# Exploring a minibinder's interface with UPF0301 protein RER_60040

The target is UPF0301 protein RER_60040 from Rhodococcus erythropolis.

Target sequence: MAHAEEPEDRMAWIEPEVRPGSLLVSSTDLTEPAFRRTVIYMIEHNDAGSLGVIVNRPSETAVQNVLPQWSPLTAHPSALYIGGPVKRDSALCLGIARNGARIDGVAGLRRVDGKVVMVDLDSDPEVIAPLVEGIRIFAGYSGWTLGQLDSELEREDWMVISSLPSDVLTPPRVDVWARVLRRQPLPVAMLASHPIEVERN

Starting binder: GPQAGFIDDELEADALFLFTKLDVYLPDEFEKLSKEQISKVAEKIREELKKGSFEELKKRFSELIEIFKEFIEKLKEESQ

Every structure and binding outcome here comes from computation rather than measurement.

## Variant 1

What does A13→S + D14→W, in the binder's first helix, do to the starting design?

Result: Computed binding goes down. S13 adds a hydrogen bond to target K87, but W14 can only lean against that lysine, where D14 forms a salt bridge. Binder F17 and F54 also lose touch with K87, although binder E10 gains a bridge to it. Disturbing this cluster may be the cost. The starting design remains the incumbent, the best so far.

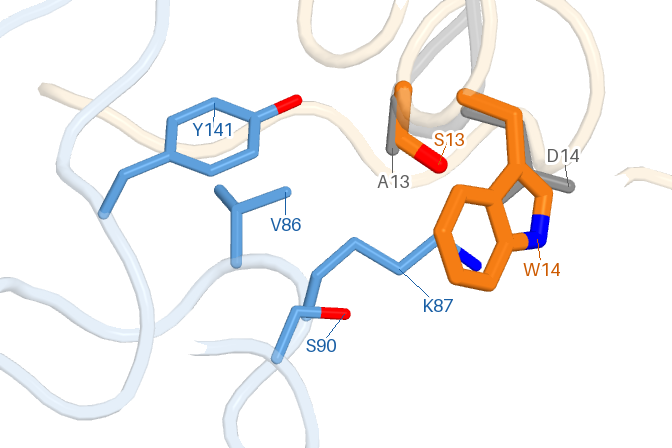
A13→S + D14→W near target K87 and Y141, with old side chains gray, new ones orange and target residues blue. The close-ups each come from a single predicted structure, whose polar contacts are dashed; only those that persist from model to model count as bonds in the text.

## Variant 2

How does P2→I, in the binder's opening loop, fare?

Result: The variant is expected to be a weaker binder and is dropped. P2 has no steady contact, and I2 only grazes target E32 and Q148, while binder F17 slips off target K87. These small shifts do not clearly explain the decline.

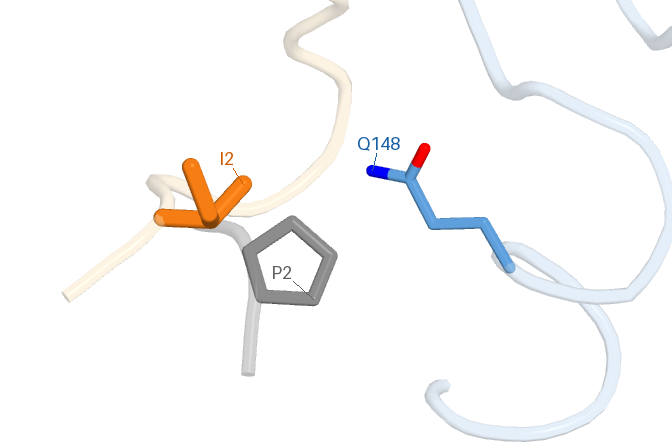
P2→I beside target Q148.

## Variant 3

What follows from K35→T + F54→W, in the binder's second and third helices?

Result: The modelled interface deteriorates, so the incumbent stays. T35 preserves the contact with target D47, though without lysine's complementary charge. F54 rests against target K87, whereas the larger W54 merely brushes K87 and S90. Either replacement could be responsible.

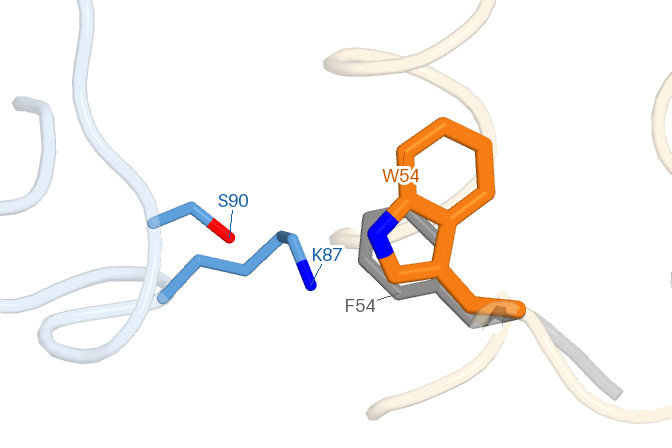
F54→W with target K87 and S90.

## Variant 4

Does Q3→R in the opening loop change the prediction?

Result: Computed binding goes up, and this variant becomes the incumbent. Q3 only skims target E32, Q148 and E152, while R3 forms a salt bridge with E32, plausibly anchoring the loop. Binder F6 also settles against target E32, A34 and F35, giving up its backbone hydrogen bond with target G143.

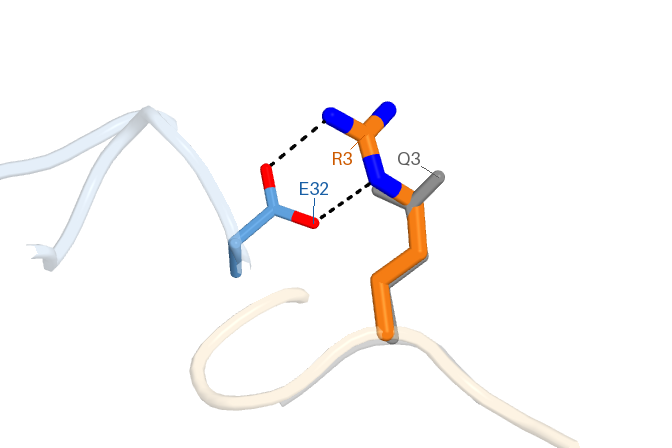
Q3→R next to target E32.

## Variant 5

What happens with R3→K + F6→H in the same loop?

Result: The modelled interface improves, and both replacements carry forward. K3 touches target E32 without the salt bridge. H6 lacks phenylalanine's contacts with target E32, A34 and F35, keeps those with P85 and Q148, and restores the backbone hydrogen bond with G143. A smaller, more polar ring may seat the backbone better, but the two replacements are not tested separately.

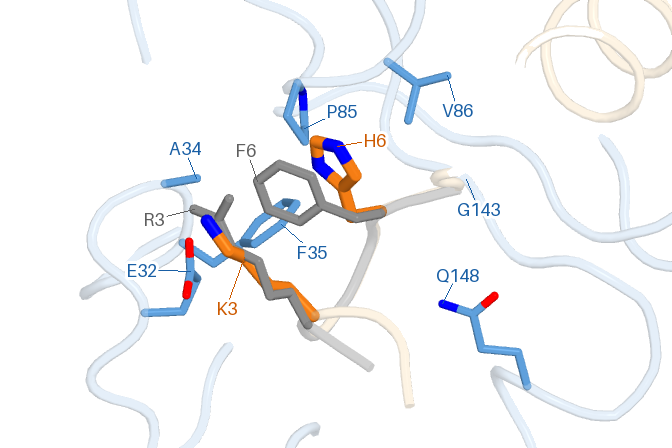
R3→K + F6→H among target E32, F35, P85, G143 and Q148.

## Variant 6

How does V24→I + K35→G, in the first and second helices, compare with the incumbent?

Result: Computed binding is about level, and neither replacement is kept. I24 retains valine's contacts with target G108, L109, R110 and M118 and also reaches D120. G35, with no side chain, nearly loses target D47. The effects may be small or may cancel.

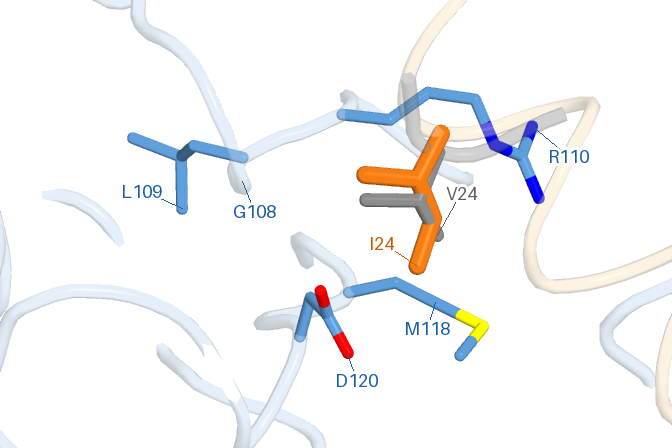
V24→I against target G108, L109, R110, M118 and D120.

## Variant 7

What is the effect of K3→R + H6→V in the opening loop?

Result: A weaker binder is expected, so K3 and H6 stay. R3 regains the salt bridge with target E32, and V6 preserves the contact with target P85 and the backbone hydrogen bonds with G143 and Q148. Elsewhere, binder P2, Y25 and P27 lose target Q148, A107 and R110, respectively. The local contacts do not explain the decline, and an added salt bridge evidently guarantees no gain.

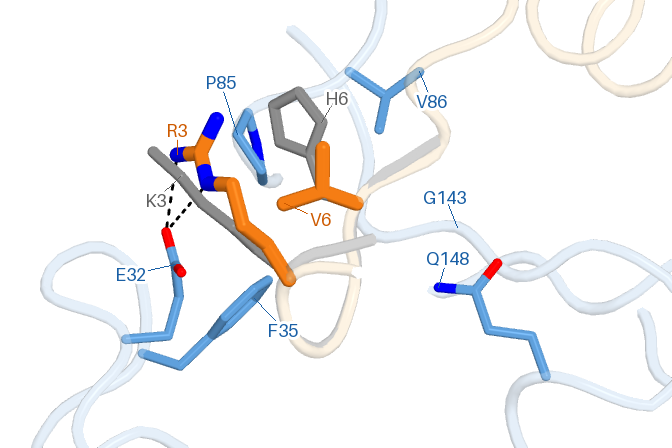
K3→R + H6→V with target E32, P85, G143 and Q148.

## Variant 8

Where does V24→L + K35→S leave the design?

Result: The modelled interface is about as good as before, and the incumbent stands. L24 trades target R110 for D120, S35 scarcely reaches target D47, and binder T20 loses target L51. Together with variant 6, this suggests that position 24 accepts several branched hydrophobic side chains.

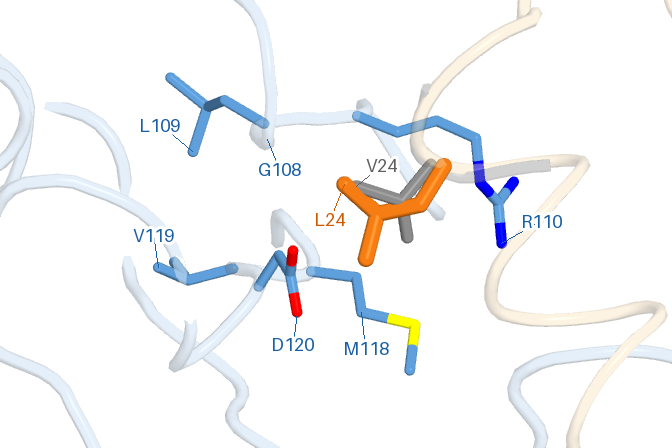
V24→L near target G108, L109, R110, M118 and D120.

## Variant 9

What comes of A4→P + S39→A, in the opening loop and second helix?

Result: Computed binding hardly moves, and the pair is set aside. P4 lies against target L30 and E32, replacing alanine's glancing contacts, and binder K3 gains a salt bridge with E32. A39 loses a faint contact with target D47, and binder F17 leaves target K87. The closer loop contact brings no clear net benefit.

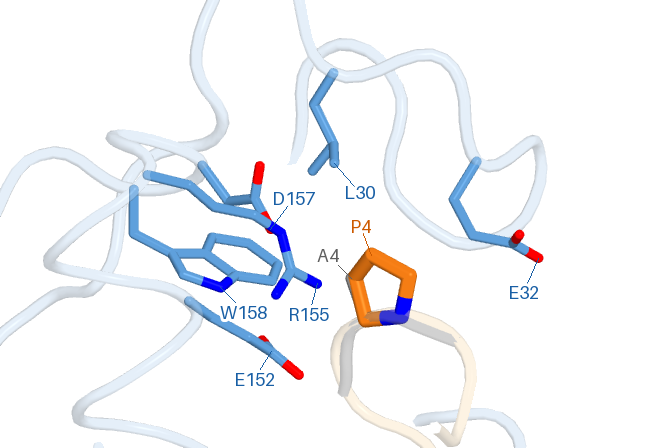
A4→P among target L30, E32, E152 and R155.

## Variant 10

How does the design respond to K21→R + D23→H in the first helix?

Result: It is expected to be a stronger binder and becomes the incumbent. R21 keeps lysine's salt bridges with target D120 and D122. D23 bridges to target R110 but sits near the like charge of target E44, whereas H23 hydrogen-bonds to E44 and still touches R110. Relief of that repulsion is a likely explanation, though R21 may contribute.

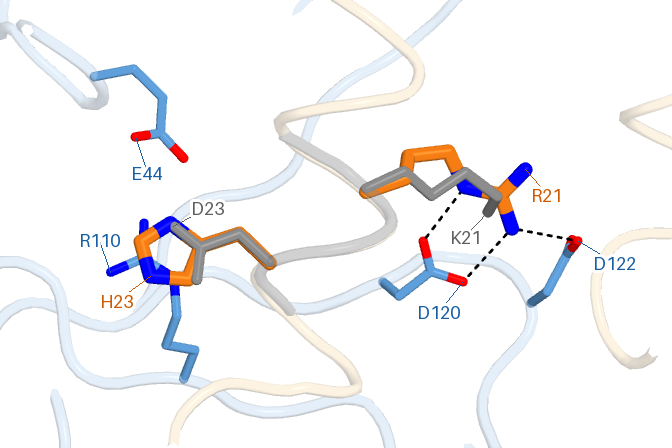
K21→R + D23→H with target E44, R110, D120 and D122.

## Variant 11

What does I7→E do in the opening loop?

Result: The modelled interface deteriorates, and I7 is retained. Isoleucine nestles among target V86, G143, W144 and T145, while glutamate finds no steady partner. The loop rearranges, and binder G5 loses its backbone hydrogen bond with target G143. A charged side chain probably suits this largely nonpolar patch poorly.

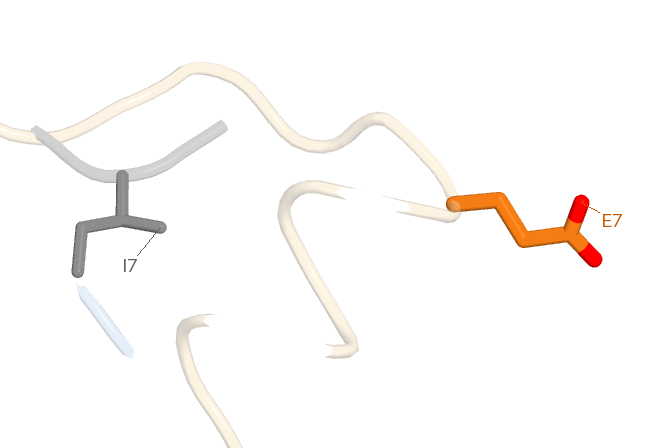
I7→E with the old binder laid onto the new pose and no target residue near enough to draw.

## Variant 12

Does G5→S + H6→N, also in that loop, alter computed binding?

Result: It stays roughly the same, so the incumbent holds. S5 touches target W144 and adds side-chain hydrogen bonds to Q148 and E152. N6 keeps target P85 and Q148 but loses E32. Both positions give up their backbone pairing with target G143, so the new polar contacts may simply compensate for the old.

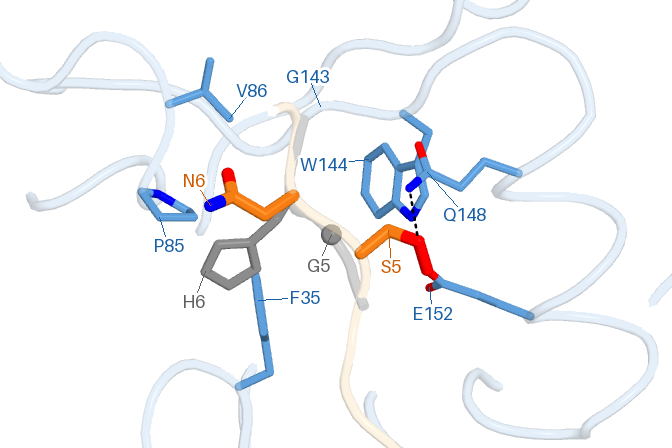
G5→S + H6→N beside target P85, G143, W144, Q148 and E152.

## Variant 13

How does F19→M + Y25→F in the first helix turn out?

Result: A comparable binder is expected, and the incumbent is unchanged. M19 keeps target A48 but loses E44 and N46. F25 still lies against target A107, G108 and D120, without the hydroxyl that hydrogen-bonds to D120. These lost contacts seem dispensable here, or are offset by gains such as binder I7 meeting target Y141.

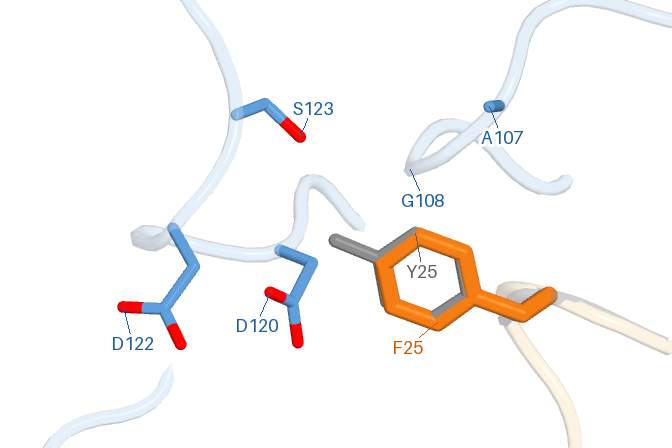
Y25→F near target A107, G108 and D120.

## Variant 14

What is the outcome of I7→E + R21→K, in the opening loop and first helix?

Result: Computed binding goes down, and the variant is discarded. K21 maintains the salt bridges with target D120 and D122. E7 keeps only target T145 from isoleucine's patch, and binder G5 again loses its bond with target G143. Given variant 11, E7 is the likely cause.

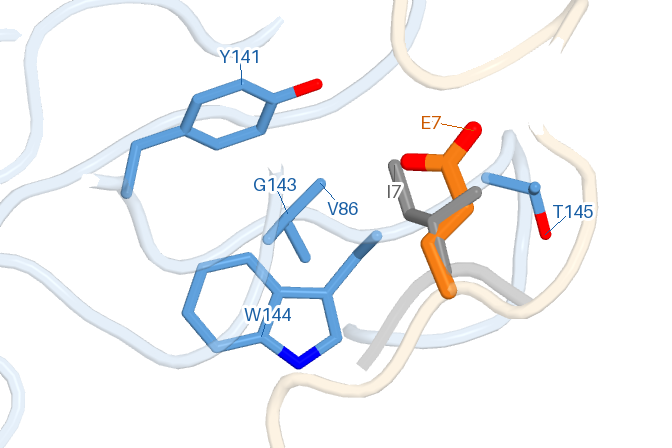
I7→E with target V86, Y141, G143, W144 and T145.

## Variant 15

What about R21→K + V24→I, both in the first helix?

Result: The modelled interface is essentially on a par with the incumbent, which stays. K21 bridges to target D120 and D122 as arginine does, and I24 again extends to D120. Since variant 6 also carries I24 with little effect, either positive residue seems to serve at position 21. That points indirectly to H23 as the source of the gain in variant 10.

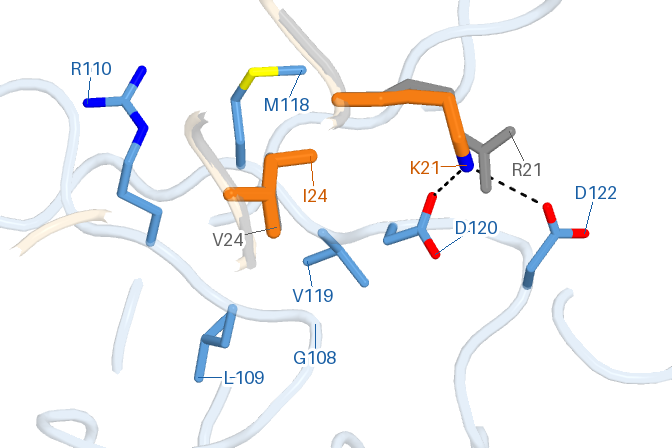
R21→K + V24→I against target R110, M118, D120 and D122.

## Variant 16

How does I7→E + S39→G, in the opening loop and second helix, perform?

Result: This variant is expected to be a weaker binder and is not adopted. Like serine, G39 only grazes target D47. E7 leaves isoleucine's patch and just brushes target P85, and the backbone bond between binder G5 and target G143 disappears, as in every E7 variant. Position 7 again appears responsible.

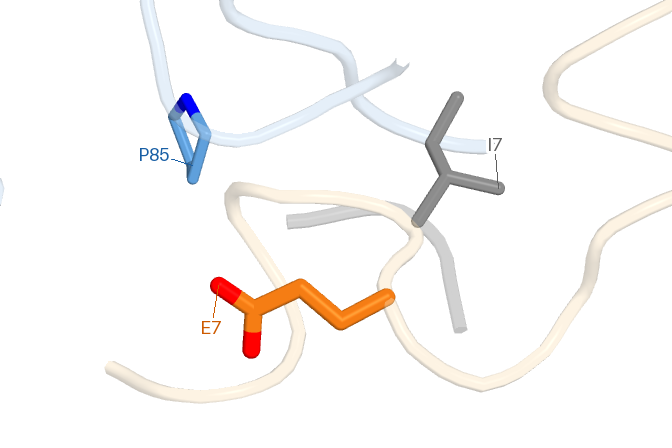
I7→E near target P85, with the old binder laid onto the new pose.

## The final design and what the target favors

The best design is variant 10, which carries Q3→K + F6→H + K21→R + D23→H relative to the start. It is expected to be a far stronger binder, and its interface is predicted with confidence.

Final binder: GPKAGHIDDELEADALFLFTRLHVYLPDEFEKLSKEQISKVAEKIREELKKGSFEELKKRFSELIEIFKEFIEKLKEESQ

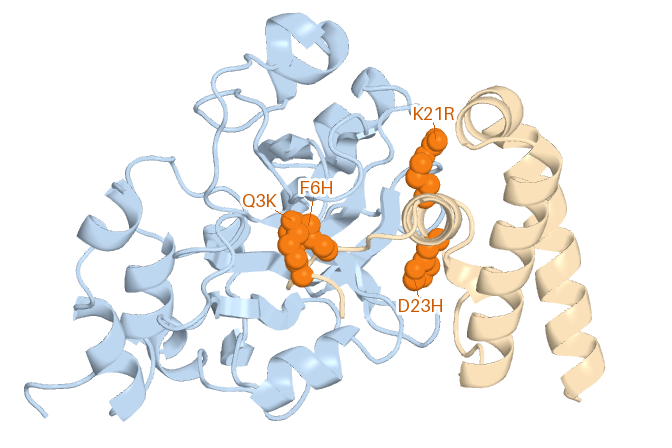
The whole final complex, with the target pale blue, the binder pale orange and side chains that differ from the start as orange spheres.

In the binder's opening loop, the predictions favor hydrophobic I7 against target V86, G143, W144 and T145, with binder G5 and H6 placed for backbone hydrogen bonds to G143. They also favor a positive side chain at position 3 near target E32, with K3 and H6 as the retained pairing.

Along the first helix, binder L16, F17 and T20 cover a largely hydrophobic surface that includes target L51, L92, M118 and Y141, although no variant tests them. Beside them, position 24 appears to accept valine, isoleucine or leucine. The favored polar arrangement is acidic D14 facing target K87, lysine or arginine at 21 facing target D120 and D122, and histidine at 23 between target E44 and R110.

The predictions argue most clearly against glutamate at binder position 7. They also disfavor isoleucine at 2 and, on the evidence of paired replacements only, tryptophan at 14 or 54, aspartate at 23, and R3 combined with V6. Extra contacts often leave computed binding unchanged, so the predictions favor keeping the hydrophobic anchor and matching the target's local charges over simply touching more of its surface.